# Designing a minibinder against a Verrucomicrobiota transcriptional repressor

The target was a transcriptional repressor from Verrucomicrobiota, possibly a single domain of it.

Target sequence: MICDLSEQIRTELVESLARIGQRPTPQREHVFRVLLSQRDHPTADEVYARAKIDMPTISLATVYNCLESLTACGLVRPVNIERESSRYCPNLSEHAHFHCRKTGRVYDIEIPQGLMQSLKKLLPQDCTAEDVQLAFHGVKASDNETVHRPQIHFHLS

Starting minibinder: NSMSYLMELIKLKEDGSIWEVNIFDEKGNLLITLILRRIPTKGGKIEFEVEKEKANGLSPLMQKIFRDIAIAIVKFYVKHQ

In silico complex, binder last:
Amino acid sequence: MICDLSEQIRTELVESLARIGQRPTPQREHVFRVLLSQRDHPTADEVYARAKIDMPTISLATVYNCLESLTACGLVRPVNIERESSRYCPNLSEHAHFHCRKTGRVYDIEIPQGLMQSLKKLLPQDCTAEDVQLAFHGVKASDNETVHRPQIHFHLS
Amino acid sequence: NSMSYLMELIKLKEDGSIWEVNIFDEKGNLLITLILRRIPTKGGKIEFEVEKEKANGLSPLMQKIFRDIAIAIVKFYVKHQ
């Protein structure tokens, strides 16, 4: 089952496509979801086969157009090997939020690719990105010079 | 369902190259201790590996999740020191 995009990733999709005058069509969102769901550098034909599972009416030509759009806006990076079909991977860092309880500031924490997918396996929830949240609460070192053993609460929901 | 945890970071080397991370459940039970060591990289990227790990009754999935989380937080602290 292919899960929906997180609100953060969906926002980045909308903004990145908008930078090149394009819109986040359902097909573009779906192709991007397919790439994020399994990060094994698929060819366009492999993306198409996966995309058809949940969107049976999608055409191969549409998949190529979606990949081109996602590449042009920087969300997808093609991997070209001489004399072979191009392969594709997402060009995003996933991140979570750190709330500093001393200053009230919120910081982005880069997380390893695939951590959110692992969290989805742990929690018995829908496959939407908004159903799985990872949040940190603590005091950032530069916000408190006396923090010798930082204590950070984190929450999975 | 929601799950909450407490993570304690201990800098074992002043230069930030070695950290101890302890993760506790809501009741204060120690779930895992990780020793993270900074890996030399080209281009000055901040990367850590798990040098040592002691888990208390965690599934392999939970251990993987906690390793990933610990690395992310230590990288955050080192990057913004």

Every structure and binding outcome here came from computation rather than experiment.

## The exposed flank of the binder's helix

The first candidate carried K64R, at a helix lysine that only grazed target S118. Owing to K64R, the predicted complex changed little, and the starting design stayed the best so far. The arginine found no lasting partner, so its larger charged group apparently added nothing.

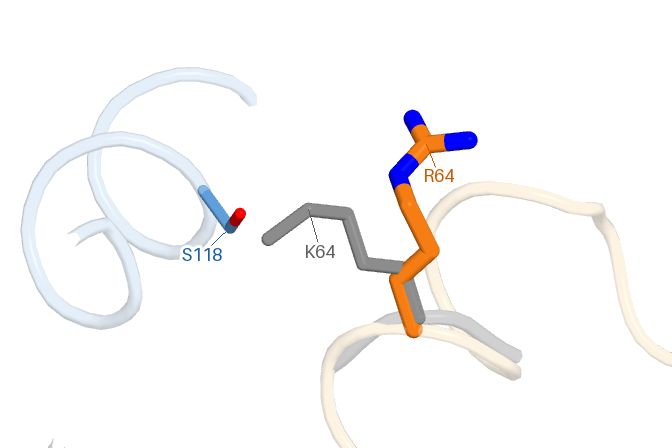
K64R near target S118, with the old side chain in gray, the new one in orange and target residues in blue. Throughout, dashed lines are the polar contacts of just the one model drawn; only those that persist from model to model count as bonds in the text.

D68F replaced a helix aspartate that rested against target P112 and L115. Predicted recognition of the target deteriorated, and the mutation was dropped. The phenylalanine met the same residues, so the contacts did not explain the loss, though this position may be too exposed for an aromatic ring.

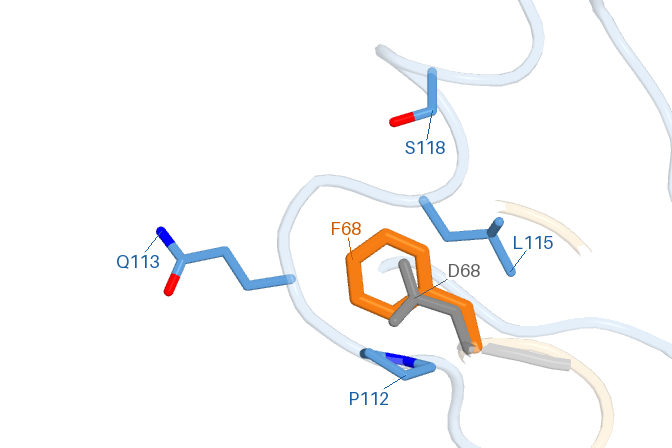
D68F beside target P112, Q113, L115 and S118.

A72G removed the methyl group that the helix set against target I111. It seemed to diminish predicted affinity and was rejected. Glycine merely brushed target I109 and E110, and probably cost both a snug nonpolar contact and some helix stability.

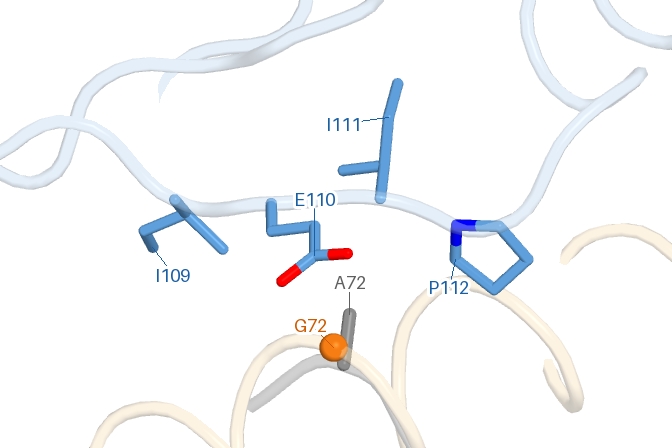
A72G with target I109, E110, I111 and P112.

## The binder's first strand

M7L altered a strand residue that touched target F136 and F154 and made a backbone hydrogen bond with target I152. With M7L, predicted binding came out about equal to the starting design's, which was retained. Leucine kept the bond and traded F136 for side-chain contact with I152, apparently an even exchange.

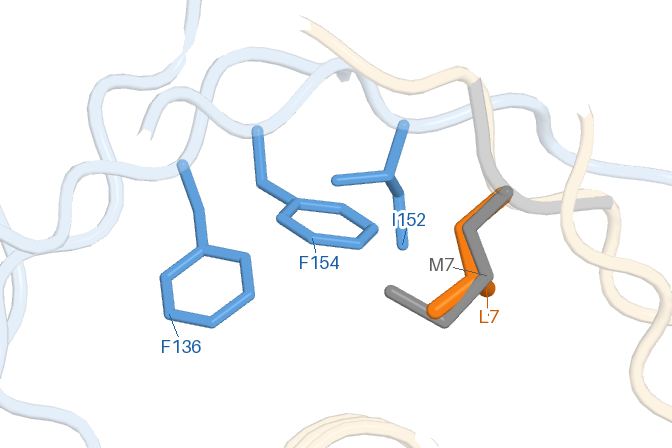
M7L among target F136, I152 and F154.

L9F changed a leucine that lay against target P150 and I152, its backbone bonded to P150. When L9F was introduced, the modelled complex was hardly different in strength, and the mutation was not kept. The pose did move: F9 touched target H148 and P150 and bonded to H148, while binder M3 switched its backbone partner from target L156 to F154. The strands seemed able to pair in either of two alignments, or registers.

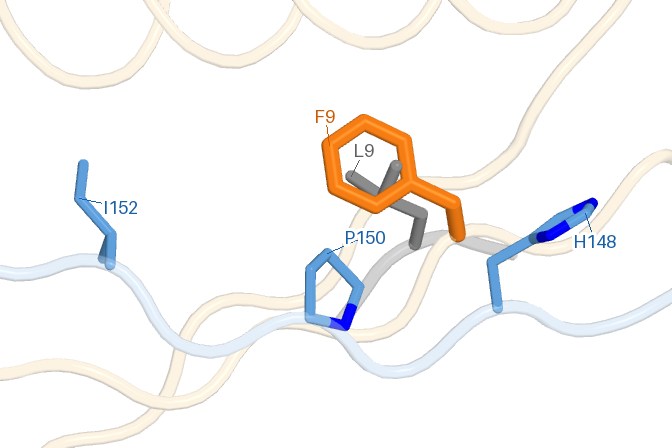
L9F with target H148, P150 and I152.

## The helix tip and the hydrophobic core

H80N replaced the histidine at the helix's end, next to target K140. Owing to H80N, the predicted complex strengthened, and this became the best design so far. Asparagine touched the same lysine. A small polar group may suit that spot, but the contacts showed no clear cause.

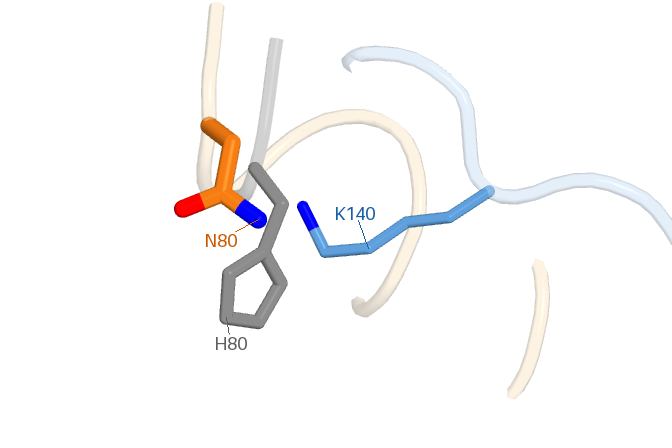
H80N beside target K140, with the old binder laid onto the new pose.

L61W/I69T/I73K changed three hydrophobic helix residues. L61 had met target S118, K121 and L122; I69 target L134, F136 and F154; and I73 target F136. Predicted recognition deteriorated sharply, and the set was discarded. No reliable bound arrangement emerged. Placing a hydroxyl and a charge against a greasy surface was a likely cause, though the bulky tryptophan could also have contributed.

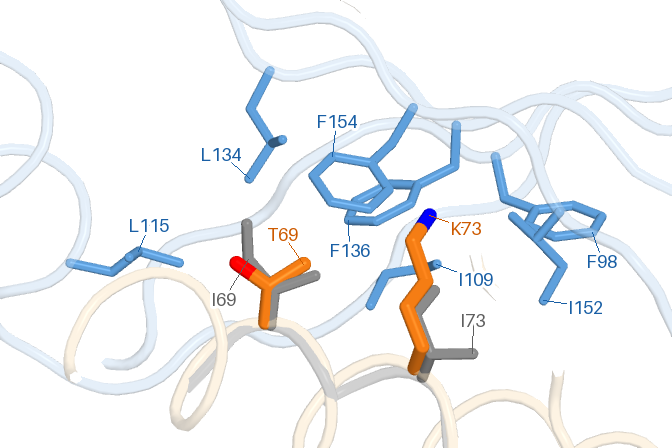
I69T and I73K near target F98, L134, F136 and F154, with the variant laid onto the earlier design's pose.

M7Y/I10W/Y77F spanned strand and helix. Besides M7's contacts, it involved I10, against target R149, and Y77, which touched target F98, A141, P150 and I152 and hydrogen-bonded to the backbone of V139. The trio seemed to diminish predicted affinity and was set aside. Y7 moved its backbone bond to target P150, W10 found no steady partner, and F77, lacking the hydroxyl, kept only F98. Binder M3 and Y5 also lost backbone bonds to the target, suggesting frayed strand pairing that could not be pinned on one mutation.

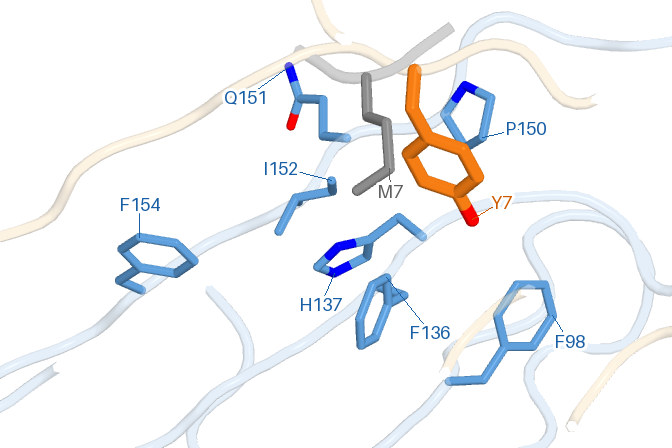
M7Y among target F136, P150, Q151, I152 and F154.

L61E put a charge where leucine had covered target S118, K121 and L122. With L61E, predicted binding came out weaker than for the best design so far, so leucine stayed. Glutamate lost L122 and scarcely reached the others. The nearby lysine apparently could not repay the lost hydrophobic contact.

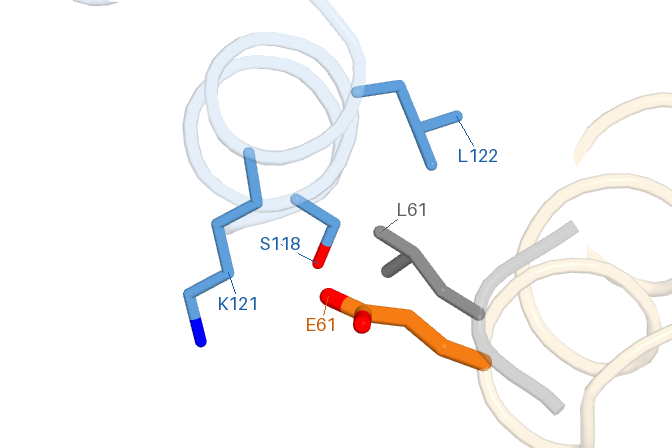
L61E facing target S118, K121 and L122.

I23Y/L61D/I65Y changed L61 again, along with second-strand I23, which touched target F154, and helix I65, which nestled among target L115, S118, L119 and L122. When these were introduced, the predicted complex was far weaker, and none was kept. The binder could not be placed with confidence. Aspartate plausibly shared glutamate's problem, and the tyrosines may have crowded the core, but their effects were not separated.

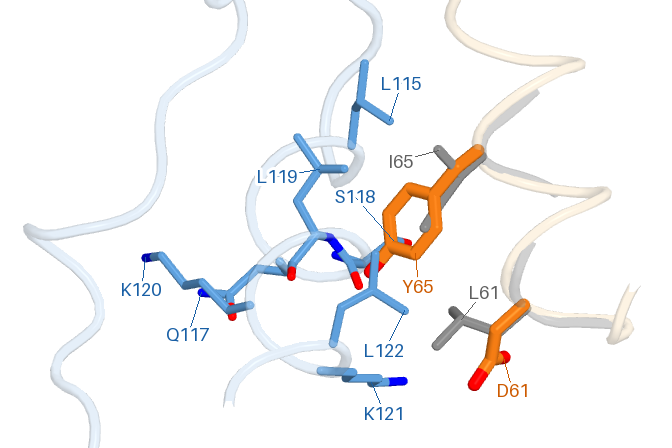
I65Y and L61D near target L115, S118, L119, K121 and L122, with the variant laid onto the earlier design's pose.

I69F enlarged the helix residue lying against target L134, F136 and F154. Owing to I69F, the predicted complex weakened, and the mutation was not adopted. The ring additionally reached target L115, L119 and L156, but binder M3 lost its side-chain contact with L156. In this setting, the ring may have competed with the strand for space.

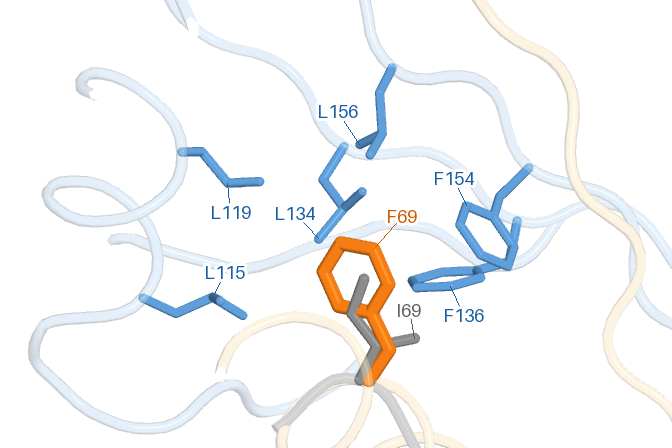
I69F among target L115, L119, L134, F136, F154 and L156.

## Strand and helix together

N1Q/L9V/T41S changed N1, which skimmed target L156 and S157; L9, at target P150 and I152; and loop residue T41, which had no steady target contact. Predicted recognition improved, making this the best design so far. The strand changed register, with binder Q1, M3 and V9 forming backbone bonds to target L156, F154 and H148, respectively, while S41 stayed off the interface. Valine favors strands and may have steadied this pairing, but no mutation was isolated, and a similar shift with L9F had brought no gain.

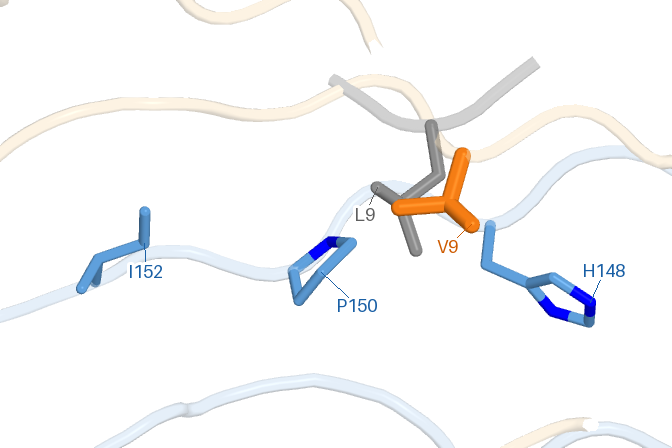
L9V with target H148, P150 and I152.

V9F/D68N/Q81A altered V9, at target H148 and P150; D68, at target P112 and L115; and terminal Q81, loosely near target S142, D143, E145 and H148. The combination seemed to diminish predicted affinity greatly and was dropped. F9 and N68 kept their predecessors' partners, A81 only grazed D143, and binder K64 lost a hydrogen bond it had formed with target S118. Since F9 had been tolerated earlier, the lost charge or shortened terminal side chain may have mattered, but the cause remained unclear.

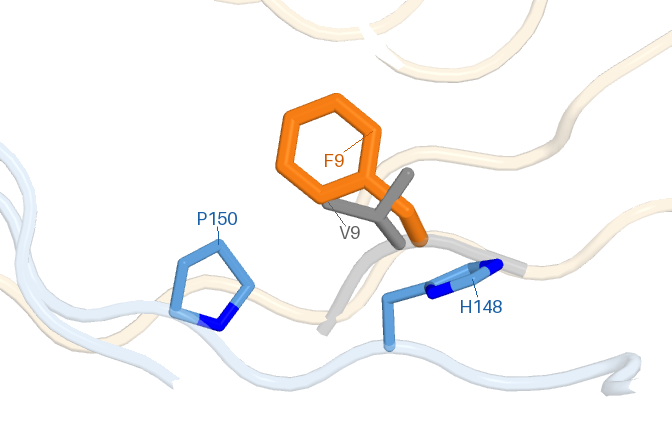
V9F beside target H148 and P150.

N80H restored the original residue where asparagine touched target K140. With N80H, predicted binding came out about equal to that of the best design so far, and N80 stayed. Histidine made the same contact, so asparagine's earlier advantage may have depended on the surrounding design.

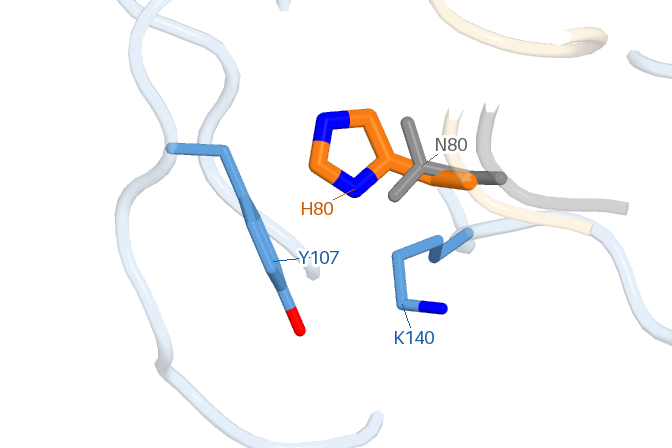
N80H near target Y107 and K140.

D68E lengthened the acidic side chain beside target P112 and L115. When D68E was introduced, the modelled complex was about as tight as before, and aspartate was retained. Glutamate kept both contacts. Only this charge-preserving substitution had been harmless here, hinting at a preference for an acid, although no salt bridge to the target explained it.

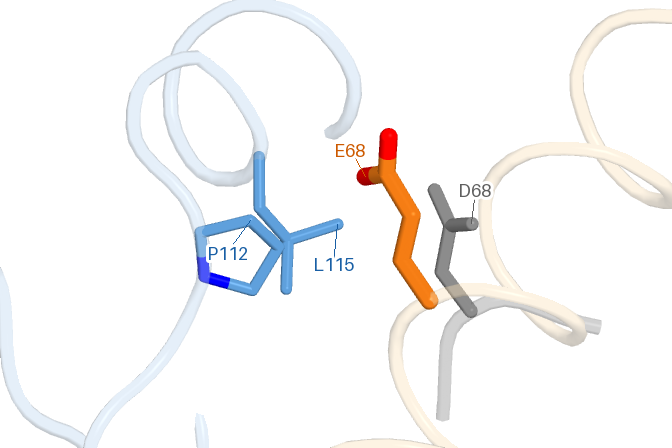
D68E beside target P112 and L115.

I69F was tried again, now with isoleucine touching target L134, F136, I152 and F154. Owing to I69F, the predicted complex strengthened, and the mutation was kept. The ring gave up F136 but gained target L115 and L119, linking the target's helix to its strands. This binder differed from the earlier recipient of I69F only by N1Q/L9V/T41S, so the shifted strand had plausibly made room for the ring.

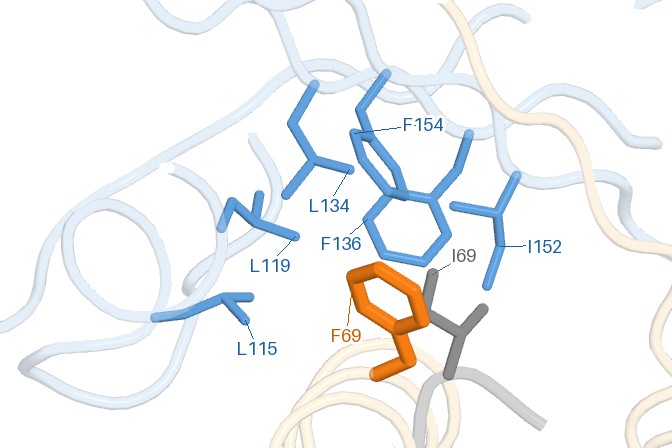
I69F among target L115, L119, L134, F136, I152 and F154.

## The whole interface

That candidate was the best overall. It carried N1Q/L9V/T41S/I69F/H80N and had a confidently modelled interface, with predicted binding far better than at the start.

Final minibinder: QSMSYLMEVIKLKEDGSIWEVNIFDEKGNLLITLILRRIPSKGGKIEFEVEKEKANGLSPLMQKIFRDFAIAIVKFYVKNQ

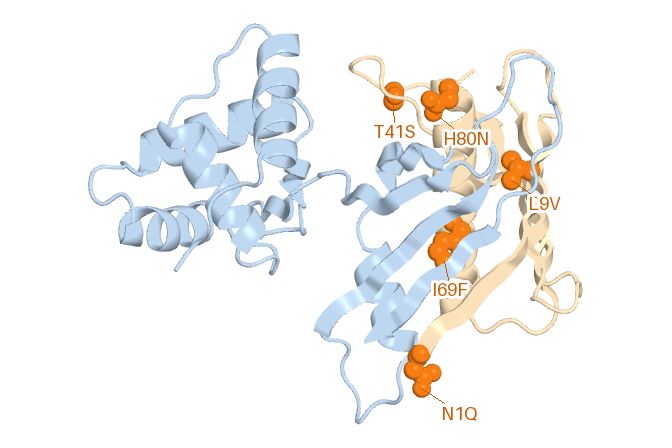
The final complex, with the target in pale blue, the binder in pale orange and side chains that differ from the start as orange spheres.

The predictions favored a binder that pairs a strand with the target's C-terminal stretch and lays a helix across the adjoining hydrophobic surface. Binder positions 1, 3, 5, 7, 9 and 11 supplied backbone bonds from target L156 to T146. Methionine or leucine served at position 7 in the original register, and valine at position 9 accompanied the improved design.

On the helix, the models favored hydrophobic L61 and I65 against target L122 and its neighbors, alanine rather than glycine at 72, and I73, F76 and Y77 around target F98, though these last three were never changed singly. Phenylalanine at 69 paid off only in the design with the shifted strand. The rim suited polar residues: lysine or arginine at 64, an acid at 68, and asparagine or, in the later design, histidine at 80. Binder E8 and K75 formed salt bridges with target R149 and E110.

The predictions argued against an acid at 61, an aromatic ring at 68, and combinations that put polar groups into the core or loosened the strand pairing. They also favored retesting a larger core side chain once its neighbors have moved.